Scientist: The target is a SprT-like domain-containing protein from Sphingobacteriales.

Target sequence: MRKQPAKMVKPANPKMDKTLKQKYKEDFAALTTLVNSFDPCGLIGSGAPPDEYDCLTHKLLSAVYNKKTLQELKDLVLHELTHHFAVLPDTATLEEPVKSRFYNNLNNLLAALENKFY

Starting antibody Fv, numbered sequentially along each chain: VH: EVQLVESGGGLVKPGGSLRLSCAASGFTISDVRVNWVRQAPGKGLEWVGRIRRKARGGPTDYAAPVKGRFTISRDDSKNTLYLQMNSLKSEDTAVYYCTTGDLRRRGRSYFEYWGQGTLVTVSS VL: QSVLTQPPSVSGAPGQRVTISCTGSSSNIGYLPLVYWYQQLPGTAPKLIIYGNNKRPSGVPDRFSASKSGPSASLAITGLQAEDEADYYCQSPGEKNTYAAVFGTGTKVTVL

Computed backbone of the complex, before any changes:
Amino acid sequence: MRKQPAKMVKPANPKMDKTLKQKYKEDFAALTTLVNSFDPCGLIGSGAPPDEYDCLTHKLLSAVYNKKTLQELKDLVLHELTHHFAVLPDTATLEEPVKSRFYNNLNNLLAALENKFY
Amino acid sequence: EVQLVESGGGLVKPGGSLRLSCAASGFTISDVRVNWVRQAPGKGLEWVGRIRRKARGGPTDYAAPVKGRFTISRDDSKNTLYLQMNSLKSEDTAVYYCTTGDLRRRGRSYFEYWGQGTLVTVSS
Amino acid sequence: QSVLTQPPSVSGAPGQRVTISCTGSSSNIGYLPLVYWYQQLPGTAPKLIIYGNNKRPSGVPDRFSASKSGPSASLAITGLQAEDEADYYCQSPGEKNTYAAVFGTGTKVTVL
Repeated sequence: MRKQPAKMVKPANPKMDKTLKQKYKEDFAALTTLVNSFDPCGLIGSGAPPDEYDCLTHKLLSAVYNKKTLQELKDLVLHELTHHFAVLPDTATLEEPVKSRFYNNLNNLLAALENKFY
Repeated sequence: EVQLVESGGGLVKPGGSLRLSCAASGFTISDVRVNWVRQAPGKGLEWVGRIRRKARGGPTDYAAPVKGRFTISRDDSKNTLYLQMNSLKSEDTAVYYCTTGDLRRRGRSYFEYWGQGTLVTVSS
Repeated sequence: QSVLTQPPSVSGAPGQRVTISCTGSSSNIGYLPLVYWYQQLPGTAPKLIIYGNNKRPSGVPDRFSASKSGPSASLAITGLQAEDEADYYCQSPGEKNTYAAVFGTGTKVTVL
């Protein structure tokens, strides 16, 4: 038999669409909490508003919904911190003890993402 | 072509009210954080408040000296930010700037684009 | 309430190096810098000169640089020029509870 797309062809139910929108809102809020706890630029800890990392959170959630691997999520975070936020150097590594703390916190984020969404 | 143009400054008596406008062009004001920053004559910069993106419900944040007296709003159809100032005091005398951060990176806490300011004088 | 303290003034001769300190709480002890810098020429609006990890907007010369050590940040201007005579402000991203942006007290740079 060919592929099984029939159950994915069901027309959008307005109640089902509202449920999917609510799930997205809940997932975004949960991921916001995780990204803000990670706080890779120290912005939340310095008092920036809680939507400071919204563009990172949005990209991570999209990647999670697209079933990206944990390595791909890690690469996405590092790319955004280097290019979008411009806080990681392009050509130099972080120095200890900052380096170990940063990667421990990043690994904690990735573990939380795996536990919550995978 | 990003522009921010403040208007509505002037002389007002203590206890009075005044509404400032900030007309934005070259970007959509509801897509970014927009802030008011003031500077009393001969003094330093003081942040007054902001309105956050429409996508987050447009929450507002205020500095303690103005909370309860000043209200920030925007009119998306006119691409314009407002500062309603009530119960004005002499210490509110300042040039008022509207300002915003990085338009491409959204949600930034620094201020890259500034208007030229509008003077508010609160005097008897 | 957070306070960012700067010296009221610094001066230097053309070609010299000056530094401006910005001191506050160590709330951002960690891996990345969190202090932004502005130049304000007389009669003009402030201009962002430093953001992120020692990044400069287009048009800002590389003789402006910034560093951070603990609760203290520093702006350095090397090869001091007459057009550098201005007021300089540091800024932190926010203040807990209010999310208020916090500006430093300001430093006037005089070119002798």

All structures and outcomes here come from computation rather than experimental measurement.

Scientist: The first step is VH R50G, at an arginine that only grazes the target's P49. Can you tell me whether it improves or worsens predicted binding?

Colleague: It worsens it sharply, and no reliable pose emerges. So slight a contact doesn't explain that; the arginine may support the surrounding loops.

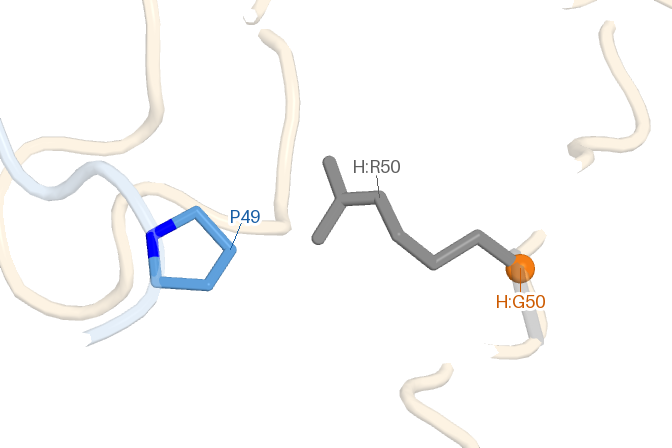
VH R50G overlaid on the baseline pose near target P49, with the old side chain gray, the new orange and the target blue. Dashes in these pictures mark polar contacts in a single prediction; the text follows the consensus of the predictions, so the two can differ.

Scientist: VH R50K replaces that same arginine beside target P49. Is it predicted to bind less well than the baseline?

Colleague: Yes, much weaker binding is predicted, again with an uncertain pose. Lysine keeps the charge, so arginine's reach or its flat, hydrogen-bonding tip probably matters.

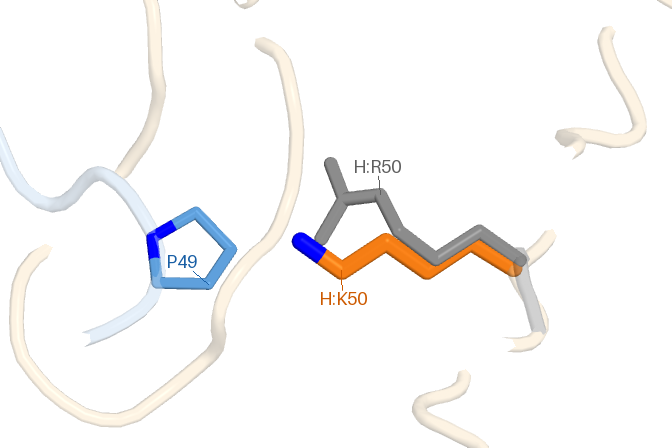
VH R50K overlaid on the baseline pose near target P49.

Scientist: In VH R33K+S109N, the arginine lies against the target's P49 and forms salt bridges with D51 and E52, while the serine hydrogen-bonds to E52. Predicted gain, loss or neutral?

Colleague: A large loss, with no dependable pose. Both substitutions may disturb the fit around target E52, but their effects can't be separated.

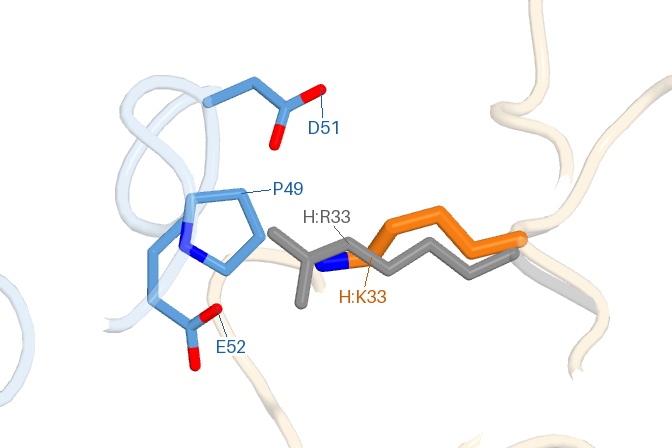
VH R33K overlaid on the baseline pose near target P49, D51 and E52.

Scientist: VL S27 brushes the target's G45. Does VL S27N improve or worsen predicted binding?

Colleague: Neither; it looks neutral, so the baseline stays. The asparagine makes no lasting contact, suggesting a peripheral position.

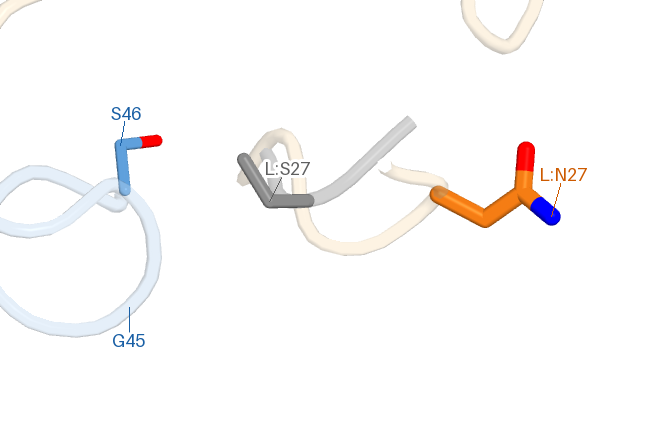
VL S27N near target G45 and S46.

Scientist: VL L34, in CDR-L1, rests on the target's C41, G42 and L43. Is VL L34P expected to bind less well?

Colleague: No, better binding is expected, and it becomes the baseline. The proline packs against target L43 and V87, while neighboring VL P33 picks up target G42 and S46. A compact, rigid ring may settle the loop against this largely nonpolar surface.

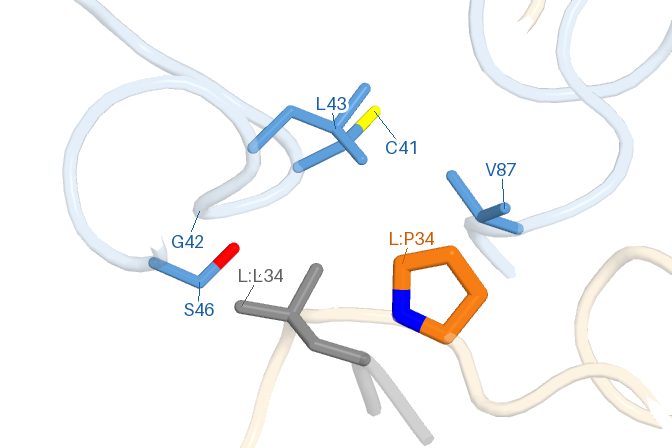
VL L34P among target C41, G42, L43, S46 and V87.

Scientist: Next is VH G107F + VL P33Q. The glycine skims the target's E52, and the proline sits on G42 and S46. How would you label the prediction?

Colleague: A large loss. The phenylalanine meets target E52, Y53 and F85, and the glutamine meets L43 and hydrogen-bonds to S46. However, backbone hydrogen bonds vanish from VH S109 to target E52 and from VL N53 to target A86. Either larger side chain might be displacing the loops.

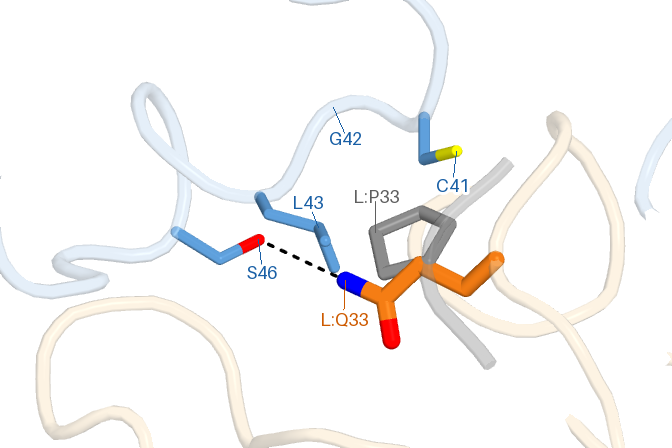
VL P33Q near target C41, G42, L43 and S46.

Scientist: VH R56 lies against the target's D51 and forms a salt bridge with D54. Is VH R56Y predicted to help or hurt?

Colleague: It hurts badly, leaving no trustworthy pose. Tyrosine can't form that salt bridge, and this acidic patch probably needs the positive charge.

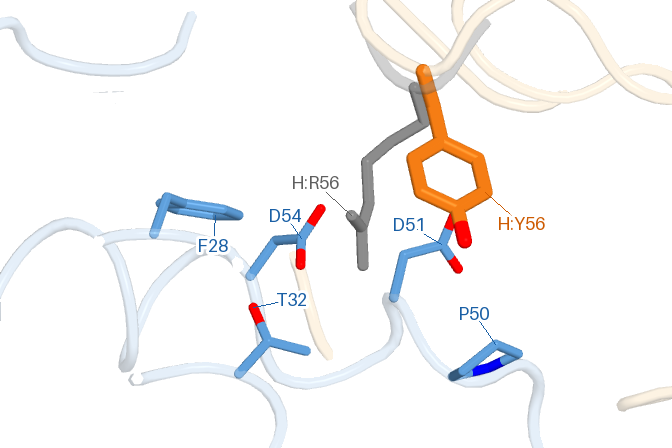
VH R56Y overlaid on the baseline pose near target P50, D51 and D54.

Scientist: VL N97 has no consistent contact with the target. Is VL N97G predicted to bind less well?

Colleague: No, comparable binding is expected, and the baseline stands. Glycine makes no contact either, so this side chain seems dispensable.

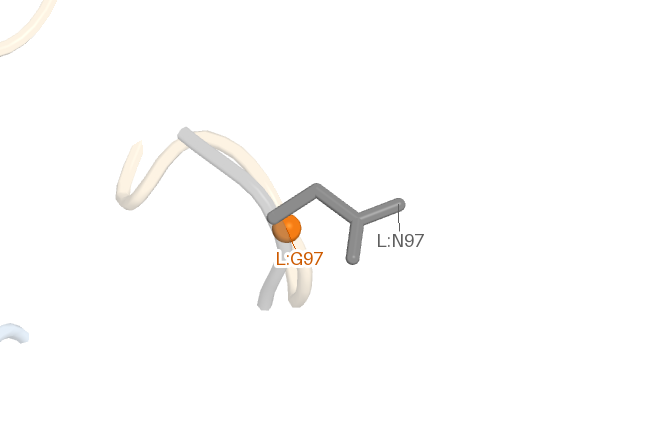
VL N97G, with no target residue close enough to draw.

Scientist: Consider VL L32M+N53M. The leucine touches the target's C41; the asparagine packs against V87 and hydrogen-bonds to the backbone of A86 and V87. Gain, loss or neutral in the model?

Colleague: Neutral, so neither is kept. VL M32 only skims the area around target C41. VL M53 retains the V87 packing and the A86 bond, which joins two backbones and so needn't depend on asparagine.

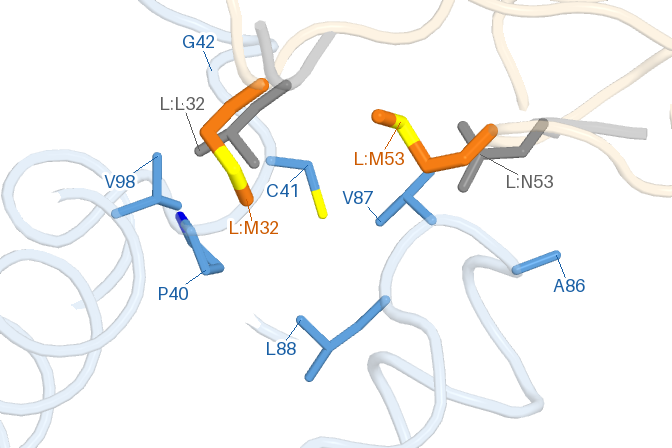
VL L32M+N53M near target C41, A86 and V87.

Scientist: VH A55 makes no regular target contact. Does VH A55R improve or worsen predicted binding?

Colleague: Neither, and the baseline holds. The arginine just reaches target Y24 and H58. Extra positive charge seems to add little without an acidic partner.

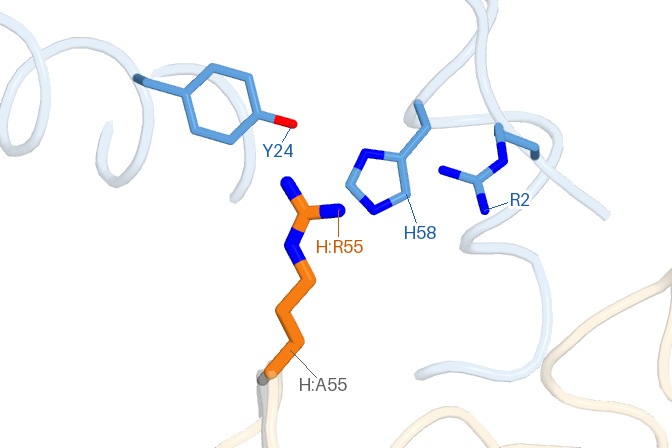
VH A55R near target R2, Y24 and H58.

Scientist: Now VH R105K + VL Y99P. The arginine leans on the target's H84 and hydrogen-bonds to its backbone; the tyrosine covers A48, P49 and P50. Is weaker binding predicted?

Colleague: Yes, it is predicted to be far weaker, and the pose is unresolved. Proline can't offer tyrosine's broad face to the target's prolines, and lysine may miss the H84 bond. Either could be responsible.

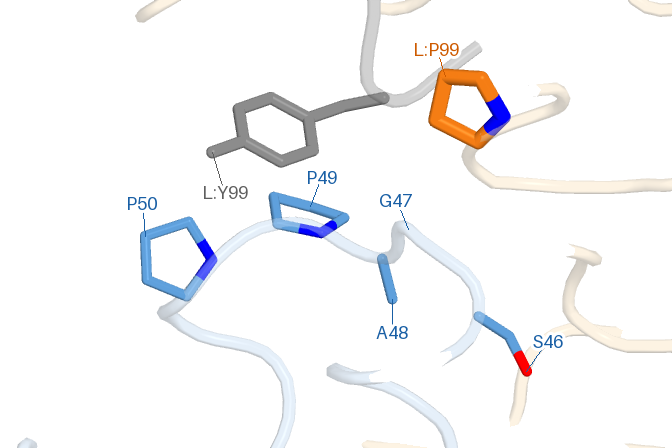
VL Y99P near target A48, P49 and P50.

Scientist: In VH S109T + VL G94P, the serine bonds to the target's E52 through both backbone and side chain, and the glycine lightly touches S46, G47 and A48. What label does the prediction get?

Colleague: A large loss, without a convincing pose. Threonine's methyl might crowd target E52, or proline might forbid a bend that glycine allows in CDR-L3.

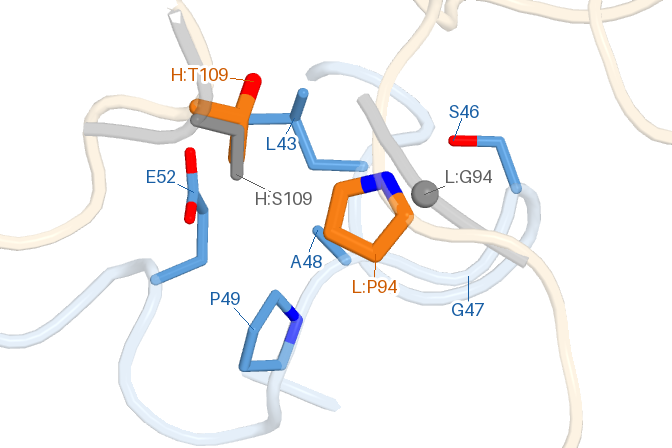
VH S109T + VL G94P overlaid on the baseline pose near target S46, G47, A48 and E52.

Scientist: Take VH R108L + VL N54Y. The arginine hydrogen-bonds to the target's H84 backbone and rests on F85; the asparagine has no stable contact. Does predicted binding improve or worsen?

Colleague: It improves, and both enter the baseline. The leucine nestles against target H84 and F85. The tyrosine lies across target A86, V87 and P89 and hydrogen-bonds to the T82 backbone. Covering more nonpolar surface plausibly helps, though neither substitution can be credited alone.

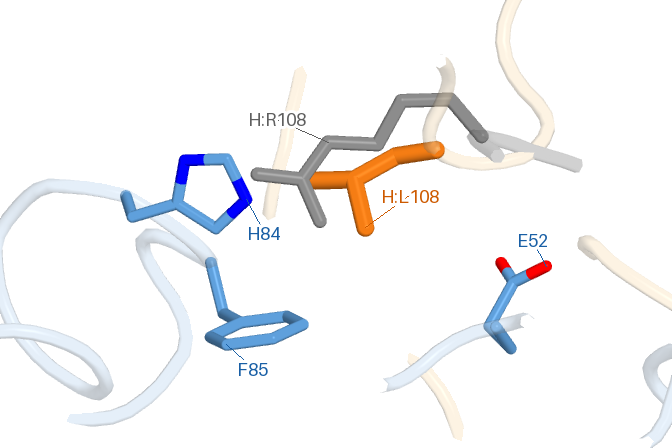
VH R108L near target E52, H84 and F85.

Scientist: VH L108Y+S109Q changes that leucine on target H84 and F85, along with the serine bonded to E52. Is this variant expected to bind less well?

Colleague: Yes, weaker binding is predicted. The tyrosine loses that packing and only grazes target E52. The glutamine reaches target L43 but keeps just the backbone bond to E52, and VL N53 loses its bond to target A86. The pair may be too bulky here.

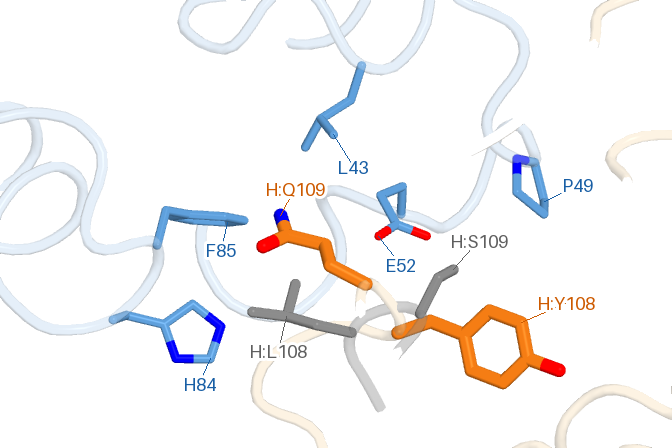
VH L108Y+S109Q near target L43, E52, H84 and F85.

Scientist: VL Y31 contacts the target's D39, P40 and F102 and hydrogen-bonds to N105. Is VL Y31F a predicted gain, loss or neutral?

Colleague: Neutral, so tyrosine stays. Phenylalanine packs against target P40, V98 and F102, and the hydroxyl's hydrogen bond appears to matter little.

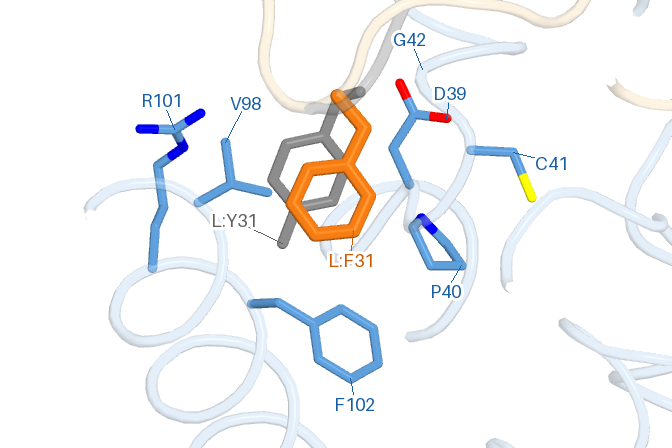
VL Y31F near target P40, V98 and F102.

Scientist: VL G52 just touches the target's F85 and A86. Does VL G52Q improve or worsen computed binding?

Colleague: It worsens it. The glutamine hydrogen-bonds to the backbone of target H84 and F85 and packs against F85 and A86. But VH L108 loses target H84, and VL Y31 loses P40 and F102. The new side chain may win its contacts by crowding others out.

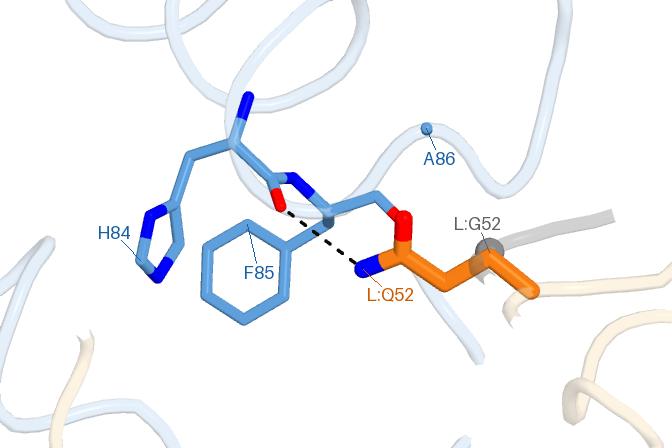
VL G52Q near target H84, F85 and A86.

Scientist: VL P33 now rests on the target's S46. Is VL P33V expected to bind less well than the baseline?

Colleague: No, better binding is predicted, and it is kept. Valine packs against target G42 and makes a backbone hydrogen bond with C41, plausibly using the amide hydrogen that proline lacks. VL L32 gains target C41 and V87, and VH R106 gains C55, although VL Y31 loses P40 and F102 and VL Y51 loses A86.

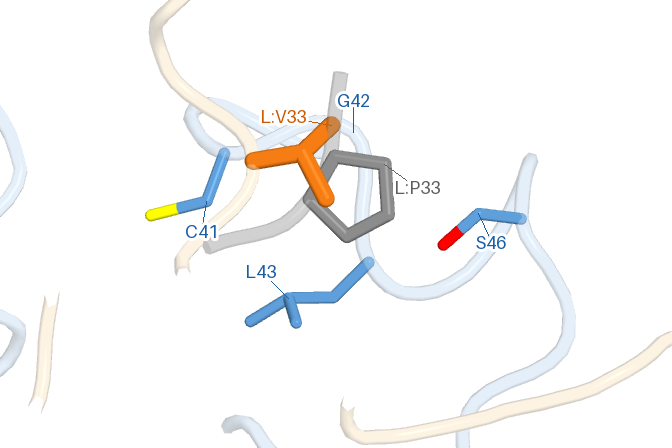
VL P33V near target C41, G42, L43 and S46.

Scientist: Which design comes out best overall?

Colleague: The one with VH R108L and VL P33V+L34P+N54Y. It is predicted to bind far better than the start, with a confidently modelled interface.

Final sequence: VH: EVQLVESGGGLVKPGGSLRLSCAASGFTISDVRVNWVRQAPGKGLEWVGRIRRKARGGPTDYAAPVKGRFTISRDDSKNTLYLQMNSLKSEDTAVYYCTTGDLRRRGLSYFEYWGQGTLVTVSS VL: QSVLTQPPSVSGAPGQRVTISCTGSSSNIGYLVPVYWYQQLPGTAPKLIIYGNYKRPSGVPDRFSASKSGPSASLAITGLQAEDEADYYCQSPGEKNTYAAVFGTGTKVTVL

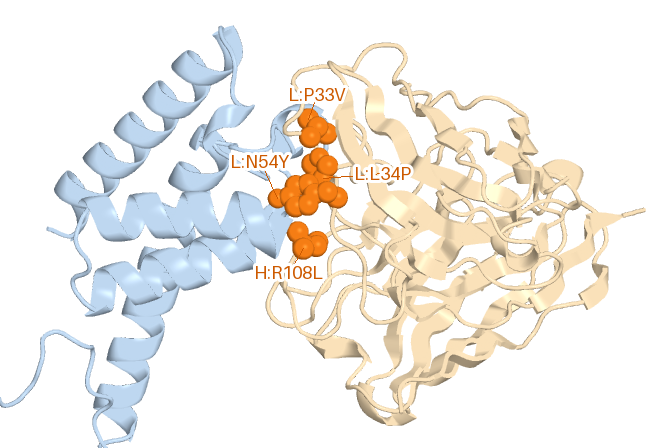
The final complex, with the target pale blue, the binder pale orange and side chains that differ from the start as orange spheres.

Scientist: So what does this target want from a binder?

Colleague: The predictions favor arginines at VH 33, 52, 53 and 56, facing the target's acidic D51, E52 and D54. They also favor keeping VH R50, despite its slight contact, and a small hydrogen-bonding residue like VH S109 at target E52, though that serine is never changed alone.

Elsewhere they favor close nonpolar packing: VL L32, V33 and P34 on target C41 to L43 and V87, VH L108 on target H84 and F85, and tyrosines at VL 54 and 99 on the target's proline-containing loops. Backbone bonds from VL 33 and 53 to target C41 and A86 complete the fit.

They disfavor replacing VH R50 or R56 and enlarging VL G52. Less certainly, since the evidence comes from pairs, they warn against bulk at VH 107 to 109 and proline at VL 94 or 99. New contacts seem to help only when the surrounding fit survives.